# Reading an antibody interface on a two-component regulator

The target was a two-component transcriptional regulator from Pseudomonadota, possibly just one domain of the full protein. The binding site ran along a strand near the start of the chain, around the following loop and across neighbouring helices.

Target sequence: MDTLTLDPSSHRVTVDGEALEMGPTEFRLLHFFMTHPERVYSRSQLLDRVWGRNTYVEERTVDVHILRLRKVLAPSGCDRFVQTVRGAGYRFSLQA

Starting antibody Fv: VH: QVQLVESGGGVVRPGRSLRLSCAASGFTFSFFYMNWVRQAPGKGLEWVAYINLEGDEKYYRDSVKGRFTISRDDSKNTLYLQMNSLRTEDTAVYYCARMGRTVNTSIGKFDYFDVWGLGTTVTVSS VL: DIVMTQSPLSLSVTPGEPASISCRSSQSLLHSNGNNYLDWYLQKPGHSPQLLIYLASKRFSGVPDRFSGSGSGTEYTLKISRVEAEDVGVYYCMQNFQFPLTFGQGTKLEIK

Predicted starting complex, target first:
């Protein structure tokens, strides 16, 4: 199975040792998810945690960056870990 | 360059307070778990306290519980240690230590102290 | 608390010769995920500590390959295949299995 690794010390994301390139917001989003797995976060909560408390970014911006993150992860199939929970938000889960 | 610089050490009498600061630069501070580790003169390393990313999970060695408080301010890239009711046995060089957490989907997580500060000296004497 | 016991506490080594440092824990550091949560640090004279080995056997970036770690459960070893002058200092094992985190007493390595 593909092993997704995030290392903040080297600022790297790899799948089975192969580097994935992503923007800084996607990195922060993935970092948040991988350090808080199996819990559902609303768009409002994700804005707070990833963009910051005093950000005037619209909630749908979260959806844009989720899409971008999934796109980066899709060739490896690791996009399956980033899940939409209908009516509630998003979750990072190994139990896909 | 990645750097941690401690400050706030000094000489104080038992029962007094000090506040240590650790200024971080060259990396995204909010991505890292942070710790304080101390070393008494001529002695080995001793872990003191830990704080998670959110600042809401903290652990302390038993000998400092109730007296020391670890905290962080990510907007200032700074880690703190509030030391109250100081005792002579708290005399040490205090290091802040960056704890990287690598996460992966197969084996979970692993942590290590990959960056250490230069240390600040706290002396508690009567 | 997990007690970490190092031996020897002091080593005097001729340059180019091997060195070996043992670390024993009072309980297993082997996690159900298969990792041994044991790290090795070196503190050179006058410096703050630096990471050498994590997860018992993985070398940290920039650490020379003459350093190697091994062991599992309650017994761990750090080996230096050929000691160099720059290796002088105090070596600490640390368990990263559970809080409170605990270090061994340190092993001072000196050159003869």
């Amino acid at each position: 199975m593909d092993t997704l690794t995030l290392d903040p010390s080297s600022h790297r994301v790899t799948v089975d040792g192969e580097a994935l390139e992503m923007g800084p917001t996607e990195f922060r989003l993935l970092h948040f998810f991988m350090t808080h797995p199996e819990r559902v976060y609303s768009r409002s909560q994700l804005l707070d945690r990833v963009w910051g408390r005093n950000t005037y970014v619209e909630e749908r911006t979260v959806d844009v960056h989720i899409l971008r993150l999934r796109k980066v992860l899709a060739p490896s199939g690791c996009d399956r870990f980033v899940q939409t929970v209908r009516g509630a938000g998003y979750r990072f889960s190994l139990q896909a | 360059q990645v750097q941690l610089v401690e400050s706030g050490g000094g000489v104080v009498r038992p029962g007094r307070s000090l506040r240590l600061s650790c200024a971080a630069s060259g990396f995204t501070f909010s991505f890292f778990y942070m710790n304080w580790v101390r070393q008494a003169p001529g002695k080995g390393l001793e872990w003191v306290a830990y704080i998670n990313l959110e600042g809401d999970e903290k652990y302390y060695r038993d000998s400092v519980k109730g007296r020391f408080t670890i905290s962080r301010d990510d907007s200032k890239n700074t880690l703190y240690l509030q030391m109250n009711s100081l005792r002579t046995e708290d005399t040490a060089v205090y290091y802040c230590a960056r704890m990287g957490r690598t996460v992966n989907t197969s084996i979970g997580k692993f942590d290590y102290f990959d960056v250490w500060g230069l240390g600040t000296t706290v002396t508690v004497s009567s | 608390d997990i007690v970490m016991t190092q031996s020897p506490l002091s080593l005097s080594v001729t340059p180019g010769e091997p060195a070996s440092i043992s670390c024993r824990s009072s309980q297993s550091l082997l996690h159900s995920n298969g990792n041994n949560y044991l790290d090795w640090y070196l503190q050179k004279p006058g410096h703050s500590p630096q990471l050498l080995i994590y997860l018992a056997s993985k070398r940290f970036s920039g650490v020379p390959d003459r350093f190697s770690g091994s062991g599992s459960g309650t017994e761990y070893t750090l080996k230096i295949s050929r000691v160099e002058a720059e290796d002088v200092g105090v070596y600490y094992c640390m368990q990263n299995f559970q809080f409170p985190l605990t270090f061994g007493q340190g092993t001072k390595l000196e050159i003869k």

Every structure and binding effect described here came from computation, with nothing measured in the lab. Antibody residues carry H: for the heavy chain or L: for the light chain and are numbered sequentially along each. Unprefixed residues belong to the target, so H31 is a target histidine. Each variant was built on the best design so far, the incumbent.

## CDR-H1 and CDR-H3

The first variant combined H:F31M, H:T102R and H:T105W. H:F31 had rested against P8, F27, R28 and H31, and H:T102 had hydrogen-bonded to D7. H:T105 had bonded to the L4 backbone through both its backbone and its side chain, while nestling among L4, F81, F92 and L94. Predicted binding was far weaker, and no reliable pose emerged. Tryptophan may have been too bulky, though any of the changes could have contributed.

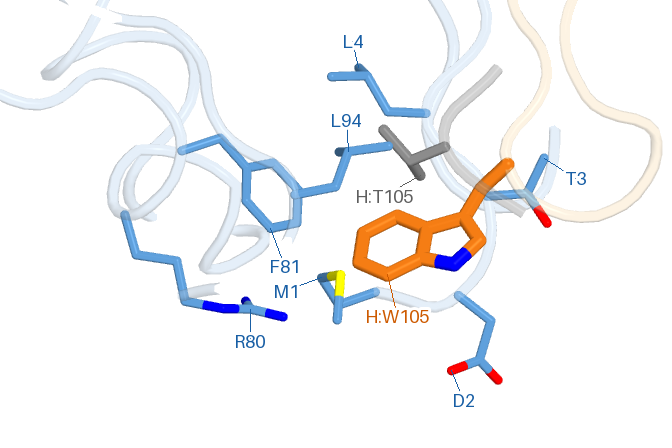
H:T105W, with the old side chain in gray, the new one in orange, and target residues including L4, F81 and L94 in blue. Dashes in these pictures mark polar contacts in a single prediction; only those that persist from model to model count as bonds in the text.

H:Y33D replaced a tyrosine that only grazed T35. The variant underperformed in silico and could not be placed with confidence. So faint a contact does not explain the loss, although the ring may have supported the antibody's own loops.

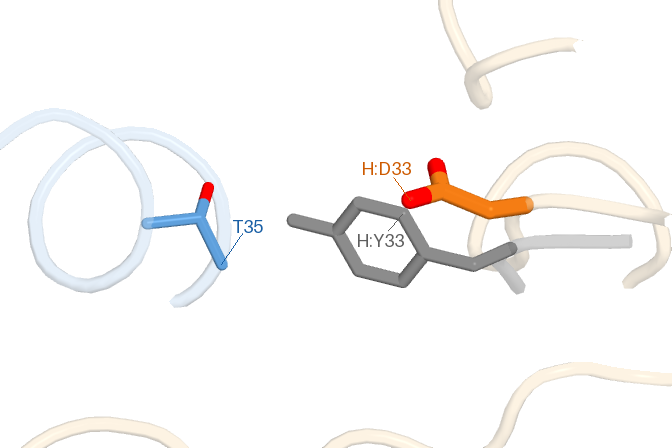
H:Y33D beside target residue T35.

H:F32H altered the ring lying against P8 and S9. The modelled interaction got weaker, leaving the pose uncertain. Histidine is smaller and more polar than phenylalanine, and probably made a poorer partner for the proline.

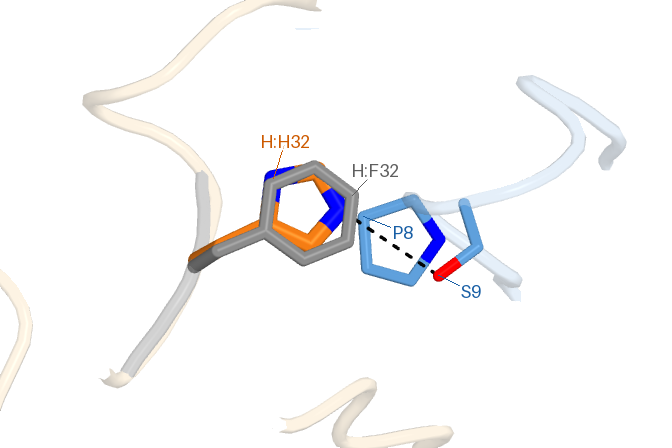
H:F32H with target residues P8 and S9.

## Around D7, S9 and the neighbouring helix

H:T102V swapped a hydroxyl for a methyl group on the threonine that touched and hydrogen-bonded to D7. Predicted binding was stronger, and the variant became the incumbent. Valine still leaned on D7, without the hydrogen bond. That bond may have been worth less than the cost of stripping water from the hydroxyl, while valine preserved the compact, branched shape.

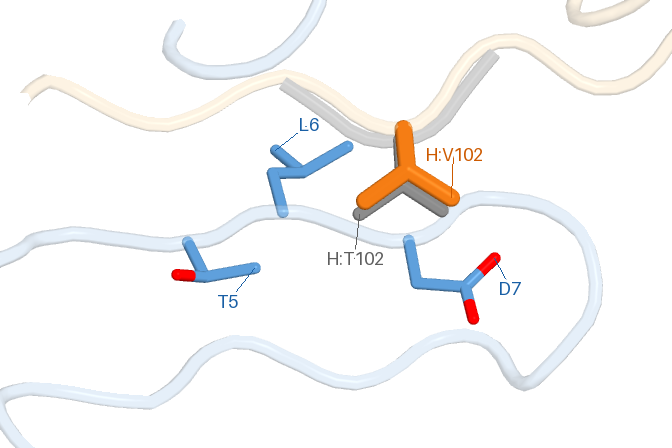
H:T102V alongside target residues T5, L6 and D7.

Next came H:Y33N, H:V102I and H:D114I, at positions that respectively brushed T35, touched D7 and hydrogen-bonded to S9. Together they underperformed badly in silico and gave no dependable structure. Removing H:Y33 had already been costly alone, so neither isoleucine could be judged separately.

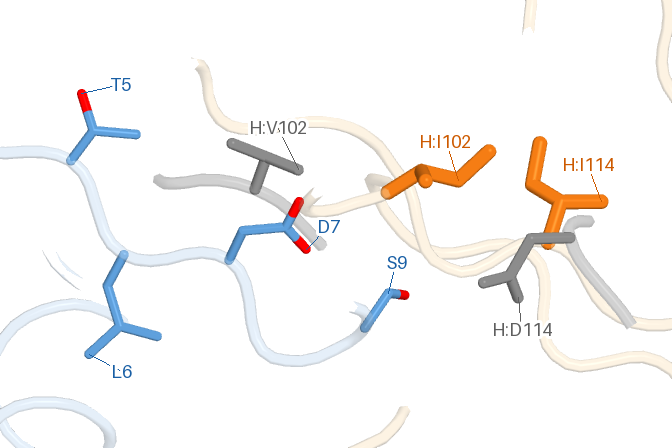
H:V102I and H:D114I, laid onto the earlier design's pose, near target residues D7 and S9.

H:F31E put an acid in place of the ring that covered P8, F27, R28 and H31. This weakened the modelled interaction. Glutamate stayed against H31 and hydrogen-bonded to it through its own backbone, but lost the other contacts and formed no salt bridge with R28. A broad aromatic surface seemed to suit this patch better.

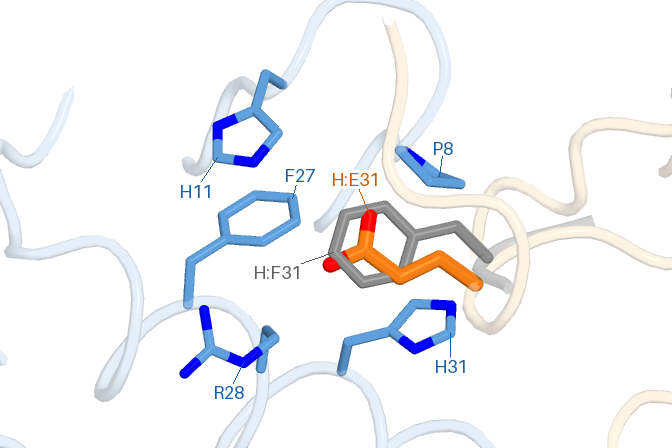
H:F31E among target residues P8, F27, R28 and H31.

H:G100N added a side chain where glycine had scarcely reached S9. Predicted binding became far stronger, and the change joined H:T102V in the incumbent. Asparagine settled against S9 and hydrogen-bonded to D7 and to both the side chain and backbone of S9. Its amide, able to donate and accept hydrogen bonds, apparently matched this polar turn well enough to outweigh two losses: the H:F31 contact with P8 and the H:D114 bond to S9.

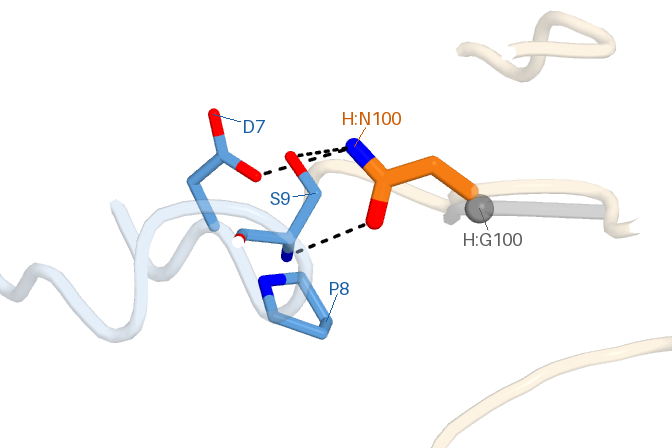
H:G100N with target residues D7, P8 and S9.

## Along the target strand

H:R101W, H:N104L and H:T105D all fell within CDR-H3. The arginine had skimmed L6 and P8, the asparagine had lain across T3 and T5, and the threonine had bonded to L4. The modelled interaction got much weaker, with no trustworthy pose. A charge among the nonpolar L4, F81, F92 and L94 was a plausible cause, but it was not tested alone.

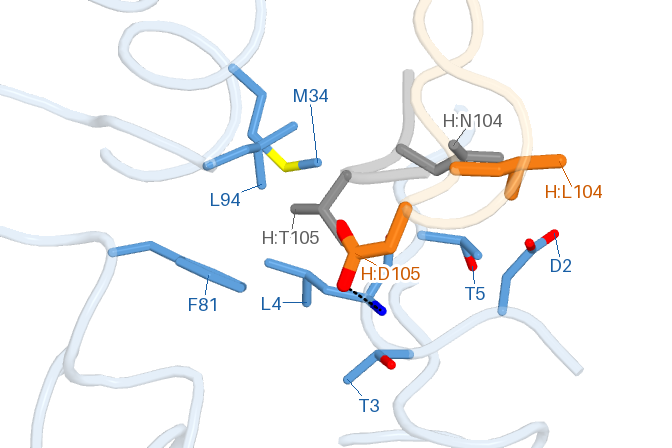
H:T105D and H:N104L near target residues T3, L4, T5, F81 and L94.

Another variant brought together H:F31S, H:V103Y and H:N104M. H:F31 had covered F27, R28 and H31, H:V103 had paired backbones with L6 and touched M34, and H:N104 had met T3 and T5. It underperformed the incumbent in silico. Tyrosine and methionine kept their predecessors' contacts, but serine only grazed P8 and H31. H:L53 also lost its packing against T35, as did H:E54 against H36. The missing phenylalanine was a likely contributor, given the result for H:F31E.

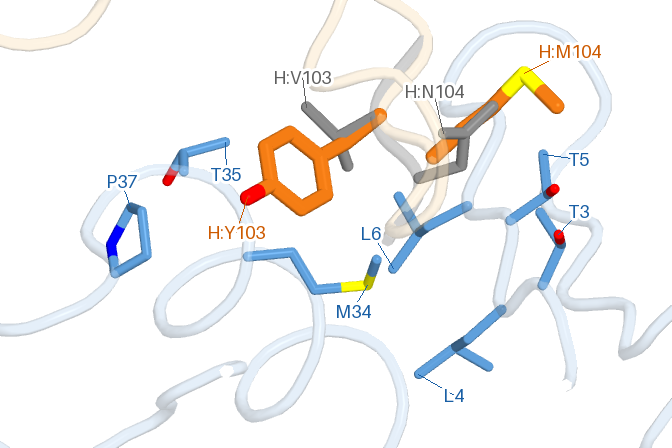
H:V103Y and H:N104M with target residues including T3, T5, L6 and M34.

H:F32V, H:T105S and H:S106R replaced the ring over P8 and S9, the threonine at L4 and a serine resting on T3. Predicted binding fell sharply. Valine hardly reached S9, and H:S105 kept the bonds to L4 but no longer touched F92 or L94. The arginine hydrogen-bonded to T3, H:R98 bonded to S9, H:F31 reached H11, and H:N104 traded its packing for a bond to T5. These gains apparently could not offset the lost packing.

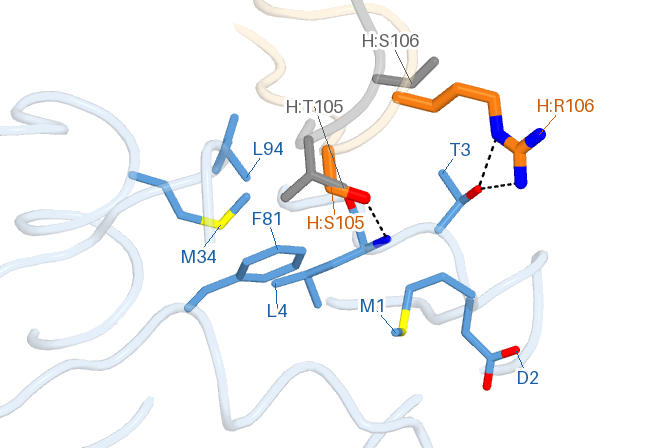
H:T105S and H:S106R beside target residues T3, L4, F81 and L94.

H:V103Y and H:N104M were then combined with H:T105F, spanning the stretch that followed the target strand from T3 to L6. The result was a weaker modelled interaction. Backbone pairing survived and tyrosine added a contact with T35, but methionine only skimmed the strand, and H:I107 replaced H:S106 against T3. Phenylalanine touched F81, F92, S93 and L94 while giving up threonine's side-chain bond and packing with L4. That trade may have mattered, though the variant did not isolate it.

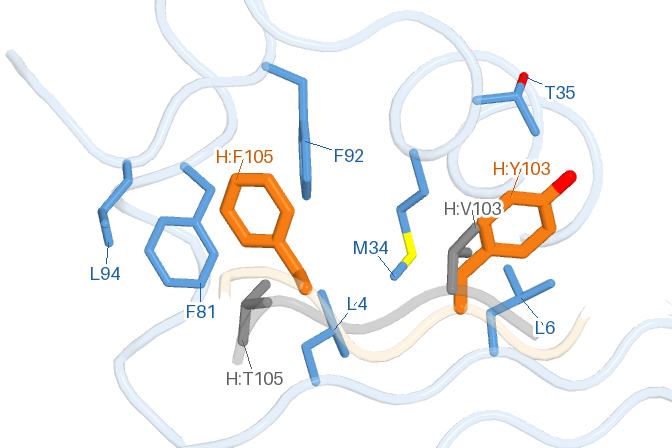
H:T105F and H:V103Y with target residues including L4, M34, T35, F81 and F92.

H:V102M lengthened the side chain that sat against D7. Methionine underperformed valine in silico. It still touched D7, so the contacts offered no explanation. Valine's branched shape may have held the loop in a strand-like conformation better than flexible methionine did.

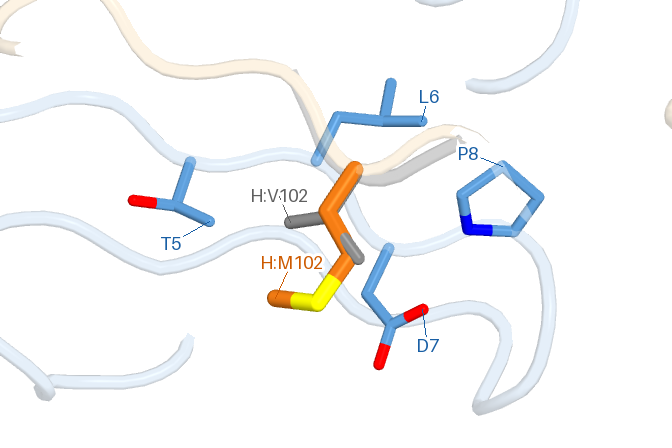
H:V102M next to target residues T5, L6, D7 and P8.

## CDR-H2 and the rim of the site

H:E54T, H:R101M and H:D114L were tried together. The glutamate had formed a hydrogen bond with H36 and a salt bridge with R49, whereas the other two residues made only glancing contact. Predicted binding was much weaker, and the complex had no reliable pose. Losing the salt bridge was a reasonable suspect, but all three changes removed a charge.

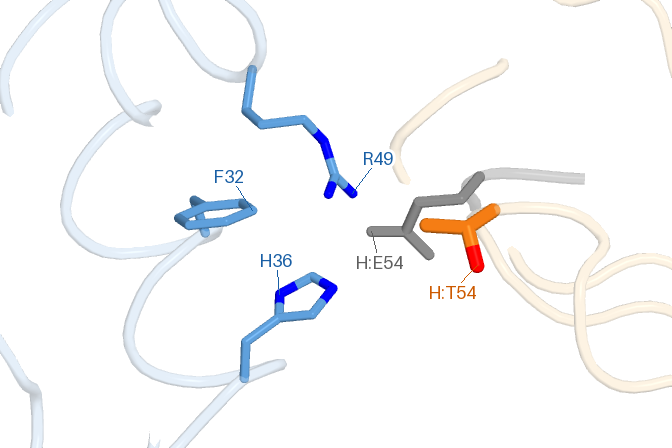
H:E54T with target residues F32, H36 and R49.

H:L53D, H:N100L and H:T105I changed the leucine against T35, the asparagine bonded to D7 and S9, and the threonine bonded to L4. This combination fell far behind the incumbent in silico, and its placement was uncertain. Leucine and isoleucine cannot make side-chain hydrogen bonds, and aspartate put a charge at a packing position, so each could have hurt.

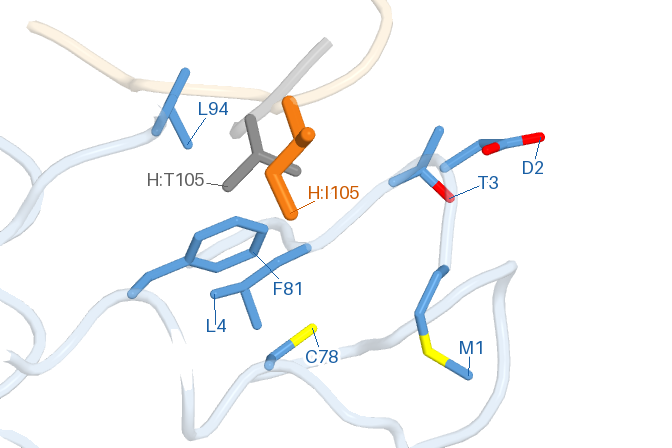
H:T105I among target residues including L4, F81 and L94.

H:S30D, H:S106R and L:N35L involved both chains. H:S106 had rested on T3, while neither H:S30 nor L:N35 had touched the target consistently. The modelled interaction got stronger, and all three changes entered the incumbent. H:D30 formed a salt bridge with R28, H:R106 merely brushed T3, and L:L35 made no lasting contact. H:V103 also gained packing against L6. The salt bridge offered the most visible explanation, but no variant separated its effect from the others.

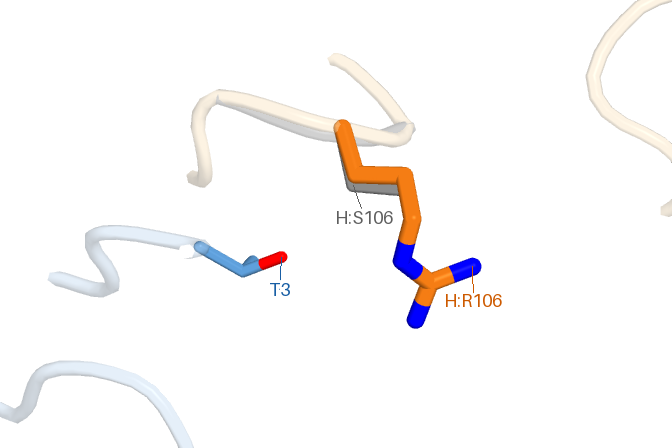
H:S106R beside target residue T3.

## The interface as a whole

The best design carried H:S30D, H:G100N, H:T102V, H:S106R and L:N35L. Its predicted binding was far stronger than that of the starting antibody, and its interface was modelled with confidence.

Final sequence: VH: QVQLVESGGGVVRPGRSLRLSCAASGFTFDFFYMNWVRQAPGKGLEWVAYINLEGDEKYYRDSVKGRFTISRDDSKNTLYLQMNSLRTEDTAVYYCARMNRVVNTRIGKFDYFDVWGLGTTVTVSS VL: DIVMTQSPLSLSVTPGEPASISCRSSQSLLHSNGLNYLDWYLQKPGHSPQLLIYLASKRFSGVPDRFSGSGSGTEYTLKISRVEAEDVGVYYCMQNFQFPLTFGQGTKLEIK

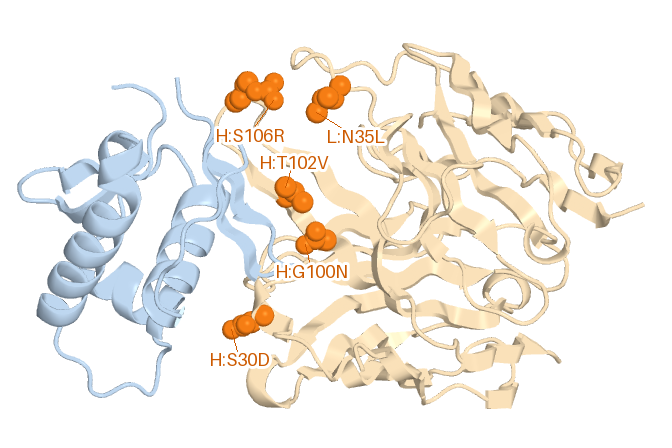
The whole final complex, with the target in pale blue, the antibody in pale orange and side chains that differ from the start as orange spheres.

The predictions favored a CDR-H3 that paired backbones with the target strand, H:V103 with L6 and H:T105 with L4. The clearest single-change gains came from asparagine at H:100, bonding to D7 and S9, and from compact valine at H:102. Threonine at H:105 supplied both a hydroxyl for the L4 backbone and a methyl for its nonpolar surroundings. Every variant replacing it underperformed in silico, though always with other changes present.

Around that core, the predictions favored phenylalanines at H:31, against F27, R28 and H31, and at H:32, against P8 and S9, with tyrosine retained at H:33. Combined changes gave less direct support for leucine at H:53 against T35 and for acids at H:54 and H:30, facing R49 and R28. The computed results argued against swapping the CDR-H1 rings for small or polar side chains, placing a long, flexible residue at H:102, or giving up the side-chain hydrogen bonds at H:100 and H:105.